A helical minibinder against a DUF4142 protein

The target is a DUF4142 domain-containing protein from the bacterial order Sphingomonadales. Its site is a helical surface on which small and nonpolar side chains lie among charged ones.

Target sequence: MTSRRYALPFFAAASLALAGCAKDDGAFPSLAIRDAERVSGVFQPVEAETFIPAPQGPETLGRIDRLRADAESAHARFLTAAGKARTSTSAARSAGIGDEQWSVAQVALGDLTGIRSETMISLAELDLLYVNAQTDGQELAQIESARADVEKLVGEEDRLLDSLNAQLAN

Starting binder sequence: SDEDERKFRKRAAKFQELIAEVIEKIEKKIDDGDDDSEQLRQLIRLLIKLIKELKPDISAHELKVALQ

The two are predicted to dock like this:
Amino acid sequence: MTSRRYALPFFAAASLALAGCAKDDGAFPSLAIRDAERVSGVFQPVEAETFIPAPQGPETLGRIDRLRADAESAHARFLTAAGKARTSTSAARSAGIGDEQWSVAQVALGDLTGIRSETMISLAELDLLYVNAQTDGQELAQIESARADVEKLVGEEDRLLDSLNAQLAN
Amino acid sequence: SDEDERKFRKRAAKFQELIAEVIEKIEKKIDDGDDDSEQLRQLIRLLIKLIKELKPDISAHELKVALQ
């Protein structure tokens, strides 16, 4: 559907509202977001023994499994490459600053960033699946479990990259 | 190398594809009058996350300008 010329103001307004809310996570946004989720998740659809969300179909379950497996595969490759990057970073620091050793370490950190992006693609696709299931009144537990697992992997990768970049910078 | 550049382009294309899909879903929510839902807020957060994957240096100010 072709958006009218005024559709751009709607995107801008929505973006401004999100940016404001996201900035104040510690003050308000978790309670406001949680209130909406609590109404749907705490009392009525879940705790009412007569109401069960629609189960995920086999196609979606298969996609969740593939996304989790893809993220785990990328994470395993990340950990292997991180071991090599730690060796390269140590060599660059121990030999003093030299162009070749620092270049090798920088290439290794670039490779890690690429693999981390692969893990992040899986997380983003799981985020999309979560919103779609929420909209369609479908069961969320399996998507949420996979999402949490992959988010943990991304967090570990981010911490390792931060550590290695800090070592190389000094 | 040619392989490293191909992998980078593939990942960037995937993020661009995801961004386009998220924008389409946001537009649909707004067109349907569902412009203050939790699902819309989650889609906007996801959009910001995806944009930062393509431009990791982007500041909060630059992000606000790009999303106007």

The 68-residue binder lays two helices on the site, facing a stretch of the target from Gly114 to Thr135. Residues numbered above 100 belong to the target, and all others to the binder unless marked. Every structure and effect described here comes from computation, with nothing measured. Each step is compared with the running best, initially the starting design.

The first step combines Arg11Leu and Lys14Asn in the first helix. Arg11 rests on Gly114 and Ile121, while Lys14 touches Ile121 and forms a salt bridge with Glu125. The pair is predicted to be damaging. Leu11 extends its contact to Ser117 and Glu118 as the binder shifts, but the short, neutral Asn14 keeps only Ile121. Losing positive charge beside acidic residues may outweigh the added packing.

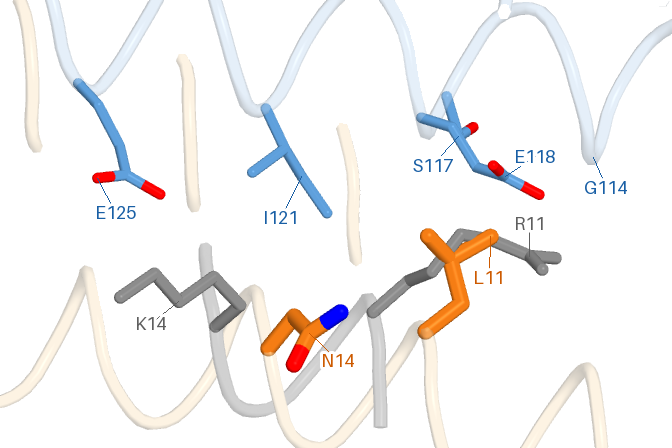
Arg11Leu and Lys14Asn near Gly114, Ser117, Glu118, Ile121 and Glu125, with old side chains gray, new ones orange and target residues blue. Dashes in these pictures mark polar contacts in a single prediction; the text goes by what most predictions agree on, which may be fewer bonds.

Glu38Asp and Gln39Pro alter the start of the second helix, where Glu38 grazes Gln134 and Gln39 lies against Val131 and Gln134. They are predicted to be advantageous and enter the running best. In an adjusted pose, Asp38 hydrogen-bonds to Gln134 and Pro39 packs against it. Aspartate and proline both suit the beginning of a helix, so either could contribute.

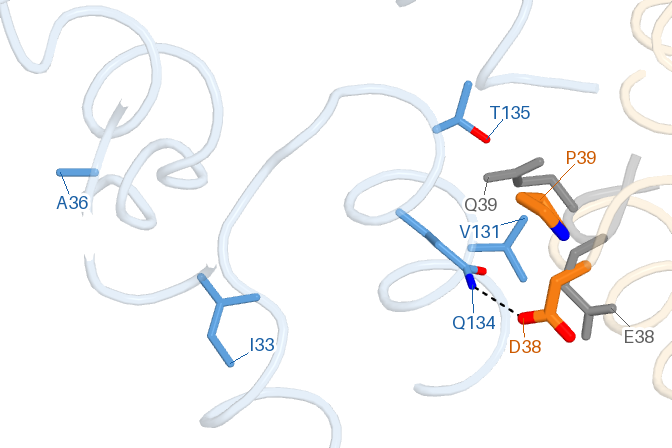
Glu38Asp and Gln39Pro near Val131, Gln134 and Thr135.

Next come Phe15His and Lys29Asn in the first helix. Phe15 covers Ser117, Met120 and Ile121, and Lys29 donates a hydrogen bond to Thr135. The prediction is strongly damaging. The binder moves, and neither new residue holds a steady contact. Histidine is probably too polar to replace a phenyl ring on this patch, and asparagine too short to reach Thr135, though their shares cannot be separated.

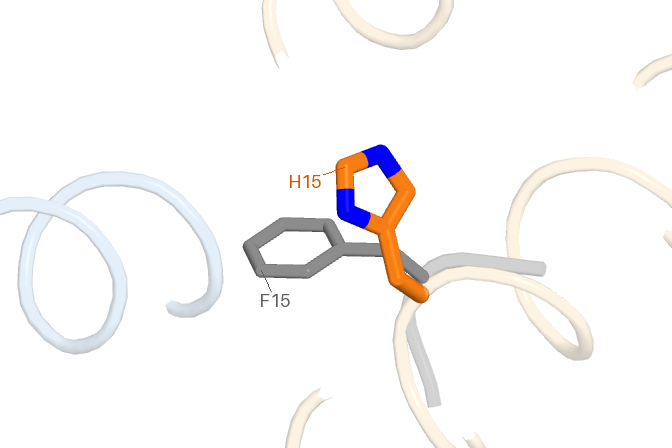
Phe15His, with the old binder superimposed on the new pose.

Arg11Gln accompanies Gln42Glu. Arg11 now rests on Gly114, while Gln42, in the second helix, touches Tyr130 and hydrogen-bonds to Gln134 and Arg147. The combination is predicted to be tolerated, without gain, and is set aside. Gln11 stays on Gly114 and bonds to its backbone, and Glu42 keeps Tyr130 and forms a salt bridge with Arg147. These gains may be offset as the shifted pose parts Val22 from Leu128 and Asp38 from Gln134.

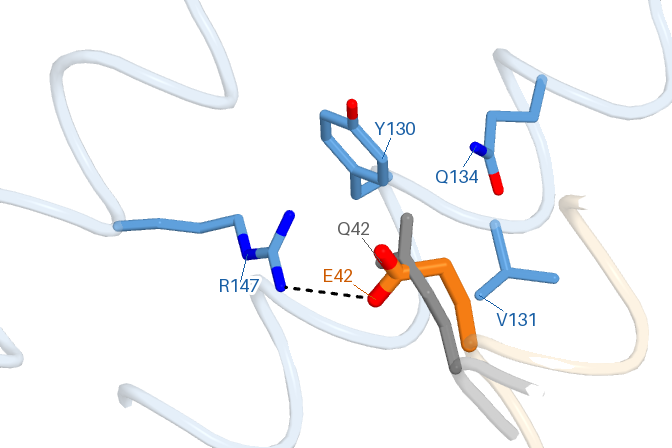
Gln42Glu among Tyr130, Val131, Gln134 and Arg147.

Leu40Phe enlarges a second-helix residue that has no steady contact with the target. Its predicted effect is neutral, and Leu40 stays. The ring finds no partner on the target either, which probably explains the indifference.

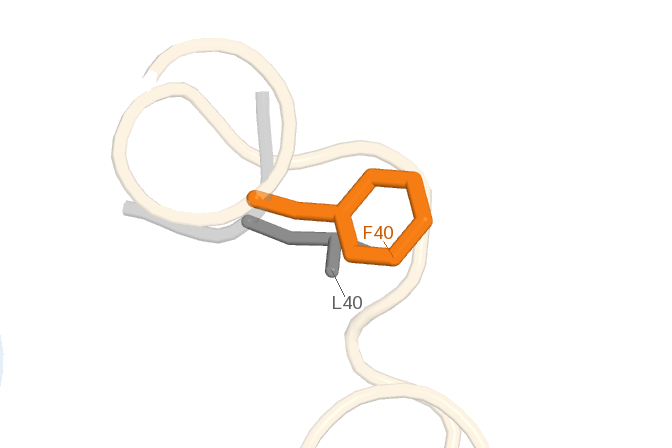
Leu40Phe, with no target residue close enough to show.

In the first helix, Leu18Met replaces a side chain that only brushes Ile121, Ala124, Glu125 and Leu128. This is predicted to be tolerated but is not kept. The flexible methionine settles on Ala124 and Glu125, and Arg11 reaches Ser117 and Ile121, while Val22 leaves Leu128. The shift appears to redistribute packing without improving it.

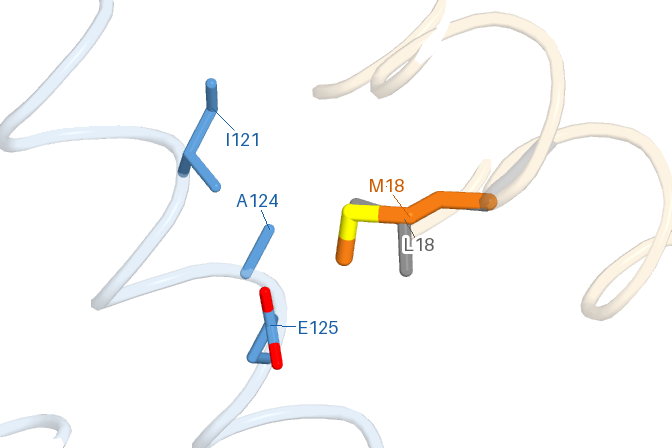
Lyophilic Leu18Met beside Ile121, Ala124 and Glu125.

Lys49Arg and Glu53Asp both preserve charge in the second helix. The original residues lie on Met120, with Lys49 paired to Asp127 and Glu53 to Arg116. Together the mutations are predicted to be strongly advantageous, and both are carried forward. Arg49 stays on Met120 and pairs with Glu151, despite the nearby positive Arg147. Asp53 keeps Arg116 but leaves Met120. As the binder resettles, Lys14 and Leu18 pack on Glu125, and Asp57 hydrogen-bonds to Ser117. The benefit may come from this overall seating more than from any one salt bridge.

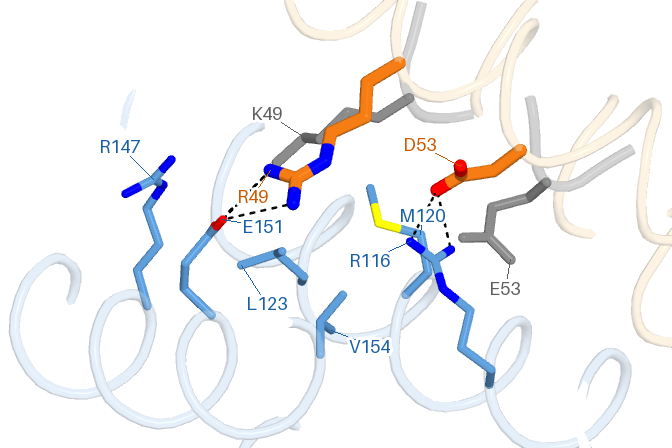
Lys49Arg and Glu53Asp near Arg116, Met120, Arg147 and Glu151.

The following step pairs Arg11Val, at the Gly114 contact, with Pro39Ala, at the Gln134 contact. It is predicted to be severely damaging. Val11 barely reaches Ser117, and Ala39 only skims Val131 and Gln134. The pose changes, costing the Asp57 bond to Ser117, Lys14's packing on Glu125 and Ala60's on Thr113. Smaller side chains plausibly leave two widely separated parts of the interface unsupported.

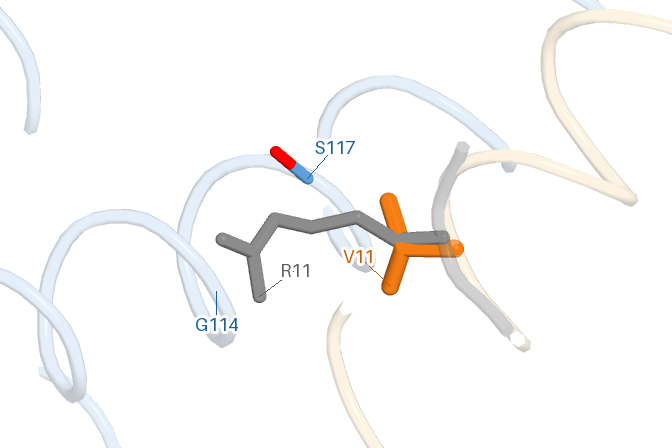
Arg11Val near Gly114 and Ser117.

Leu46Ile and Asp57Asn act on the second helix, where Leu46 spans Ala124, Asp127 and Leu128 and Asp57 bonds to Ser117. The predicted result is damaging. Asn57 preserves its hydrogen bond, but Ile46 loses Ala124, Glu21 leaves Leu128, and Arg49 switches from Glu151 to Asp127. Isoleucine branches close to the backbone and may fit here less well, although the lost charge at 57 could also matter.

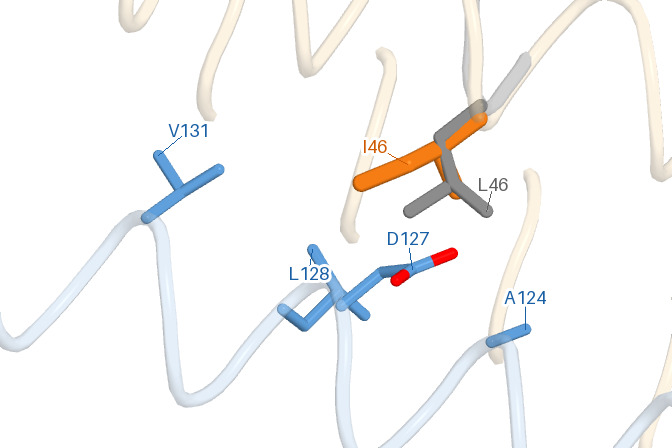
Leu46Ile against Ala124, Asp127, Leu128 and Val131.

Pro56Arg replaces a proline within the second helix that scarcely touches Thr113. The mutation is predicted to be advantageous and joins the running best. Arg56 packs on Thr113 and forms a salt bridge with Asp158, though it also approaches the like-charged Arg116, and Leu50 comes to rest on Ala124. Proline interrupts a helix's backbone hydrogen bonding, so its removal may matter more than the new contacts.

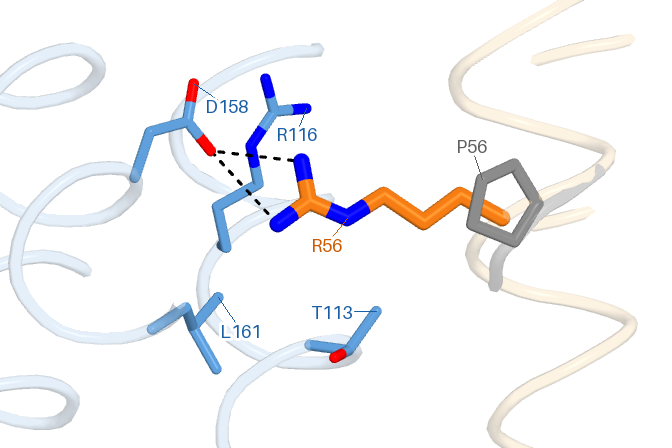
Pro56Arg near Thr113, Arg116, Asp158 and Leu161.

Arg41Val and Arg49Val remove two charges from the second helix. Arg41 has no steady target partner, while Arg49 now lies on Met120 close to Arg116 and Arg147. The pair is predicted to be tolerated, and the running best stands. Val41 makes no lasting contact, and Val49 retains Met120. Nonpolar packing therefore seems sufficient at 49, where a positive charge faces repulsion as well as attraction.

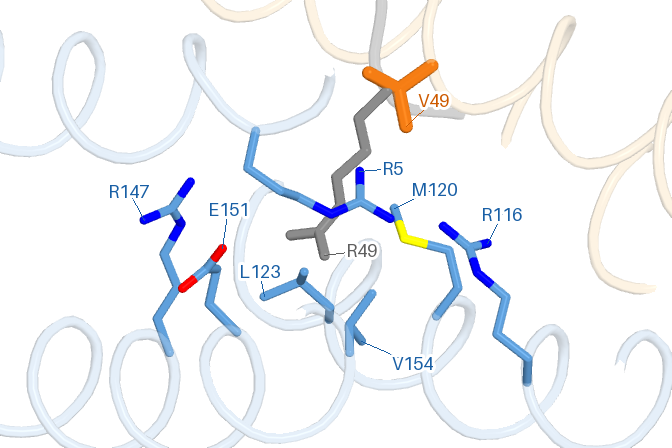
Arg49Val near Arg116, Met120, Leu123, Arg147 and Glu151.

Asp35Ser, in the loop between the helices, comes with Arg41Lys. Neither original residue consistently touches the target. The prediction is essentially unchanged, and neither mutation is retained. Lys14 regains packing on Glu125, but the new residues stay without steady partners, as expected of positions outside the interface.

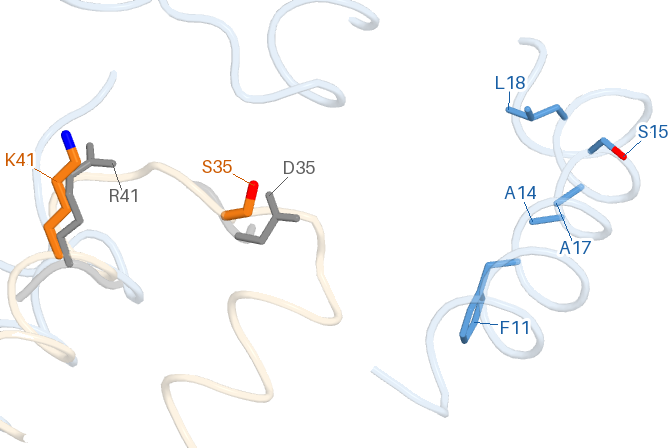
Asp35Ser and Arg41Lys, with the target's Phe11, Ala14, Ser15, Ala17 and Leu18.

Arg41Met is then combined with Leu43Thr, whose leucine packs on Val131. This step is predicted to be highly damaging. Met41 has no steady partner, while Thr43 moves to Asp127 and Leu128, and the displaced binder loses Phe15's contacts with Ser117 and Ile121. Since other replacements at 41 appear harmless, the small, polar threonine is the likelier cause, though it is not tested alone.

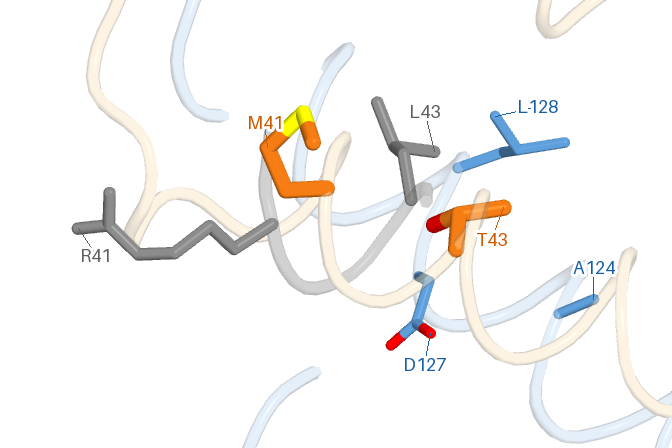
Arg41Met and Leu43Thr, with Ala124, Asp127 and Leu128.

Gln42Arg changes a residue that now packs on Tyr130 and Val131 and hydrogen-bonds to Gln134. It is predicted to be tolerated, and glutamine remains. Arg42 keeps the packing, but loses the bond and sits near Arg147. Alongside the earlier glutamate, this suggests that the side chain's nonpolar stem counts for more than its tip.

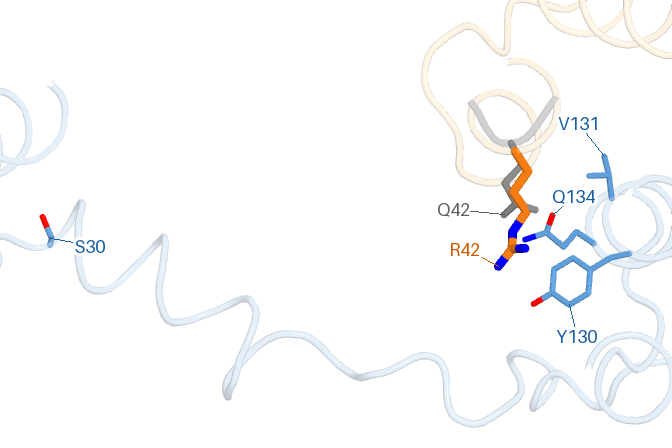
Gln42Arg beside Tyr130, Val131 and Gln134.

At the end of the second helix, Leu67Arg replaces a residue lying on Trp102, Ser103 and Gln106. Little change is predicted, so leucine is kept. Arg67 loses Gln106 but holds Trp102 and Ser103, probably because its long chain can pack at this edge while its charge stays in water.

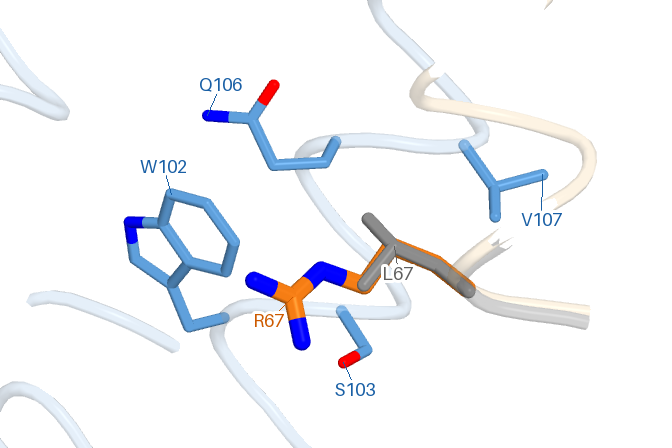
Leu67Arg near Trp102, Ser103, Gln106 and Val107.

Arg41Tyr and Arg56Leu change the uncontacted position 41 and the arginine that touches Thr113 and pairs with Asp158. They are predicted to be tolerated and are not adopted. Tyr41 finds no steady partner, and in the shifted pose Leu56 merely grazes Thr113. The salt bridge thus looks dispensable, supporting the inference that the earlier gain comes from replacing proline with a helix-friendly residue.

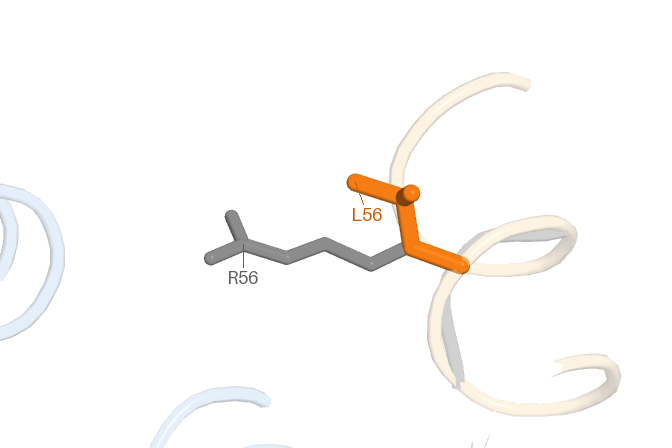
Arg56Leu, with the old binder superimposed on the new pose.

The best design overall carries Glu38Asp, Gln39Pro, Lys49Arg, Glu53Asp and Pro56Arg. It is predicted to be far better than the start, with a confidently modelled interface.

Final binder sequence: SDEDERKFRKRAAKFQELIAEVIEKIEKKIDDGDDDSDPLRQLIRLLIRLIKDLKRDISAHELKVALQ

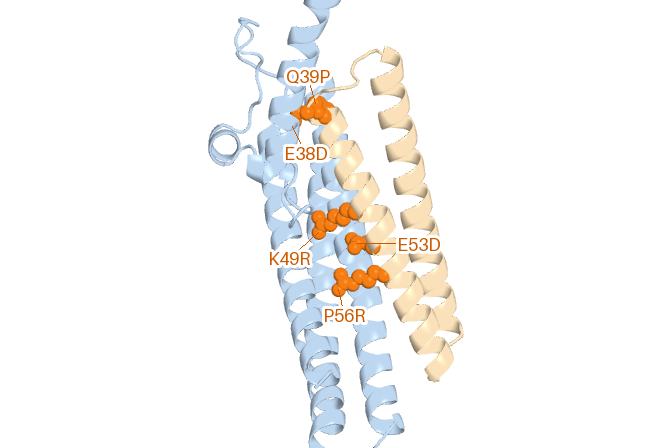
The final complex, with the target pale blue, the binder pale orange and the changed side chains as orange spheres.

For this target, the predictions favor substantial nonpolar side chains along the middle of the site: Phe15 on Ser117 and Ile121, Leu43 on Val131, and Leu46 on Ala124, Asp127 and Leu128. Around them they favor Lys14 opposite Glu125, Lys29 reaching Thr135, Asp53 opposite Arg116 and Asp57 at Ser117, with Asp38 and Pro39 opening the second helix. Most of these preferences are inferred from paired mutations.

Position 11 seems to want a long polar side chain over Gly114, position 49 a side chain that packs on Met120, and position 56 a helix-forming residue. Positions 18, 35, 40, 41, 42 and 67 accept some variation. The predictions argue against proline at 56, polar replacements at 15 and 43, and early-branching side chains at 11 and 46, and give little reason to add salt bridges for their own sake.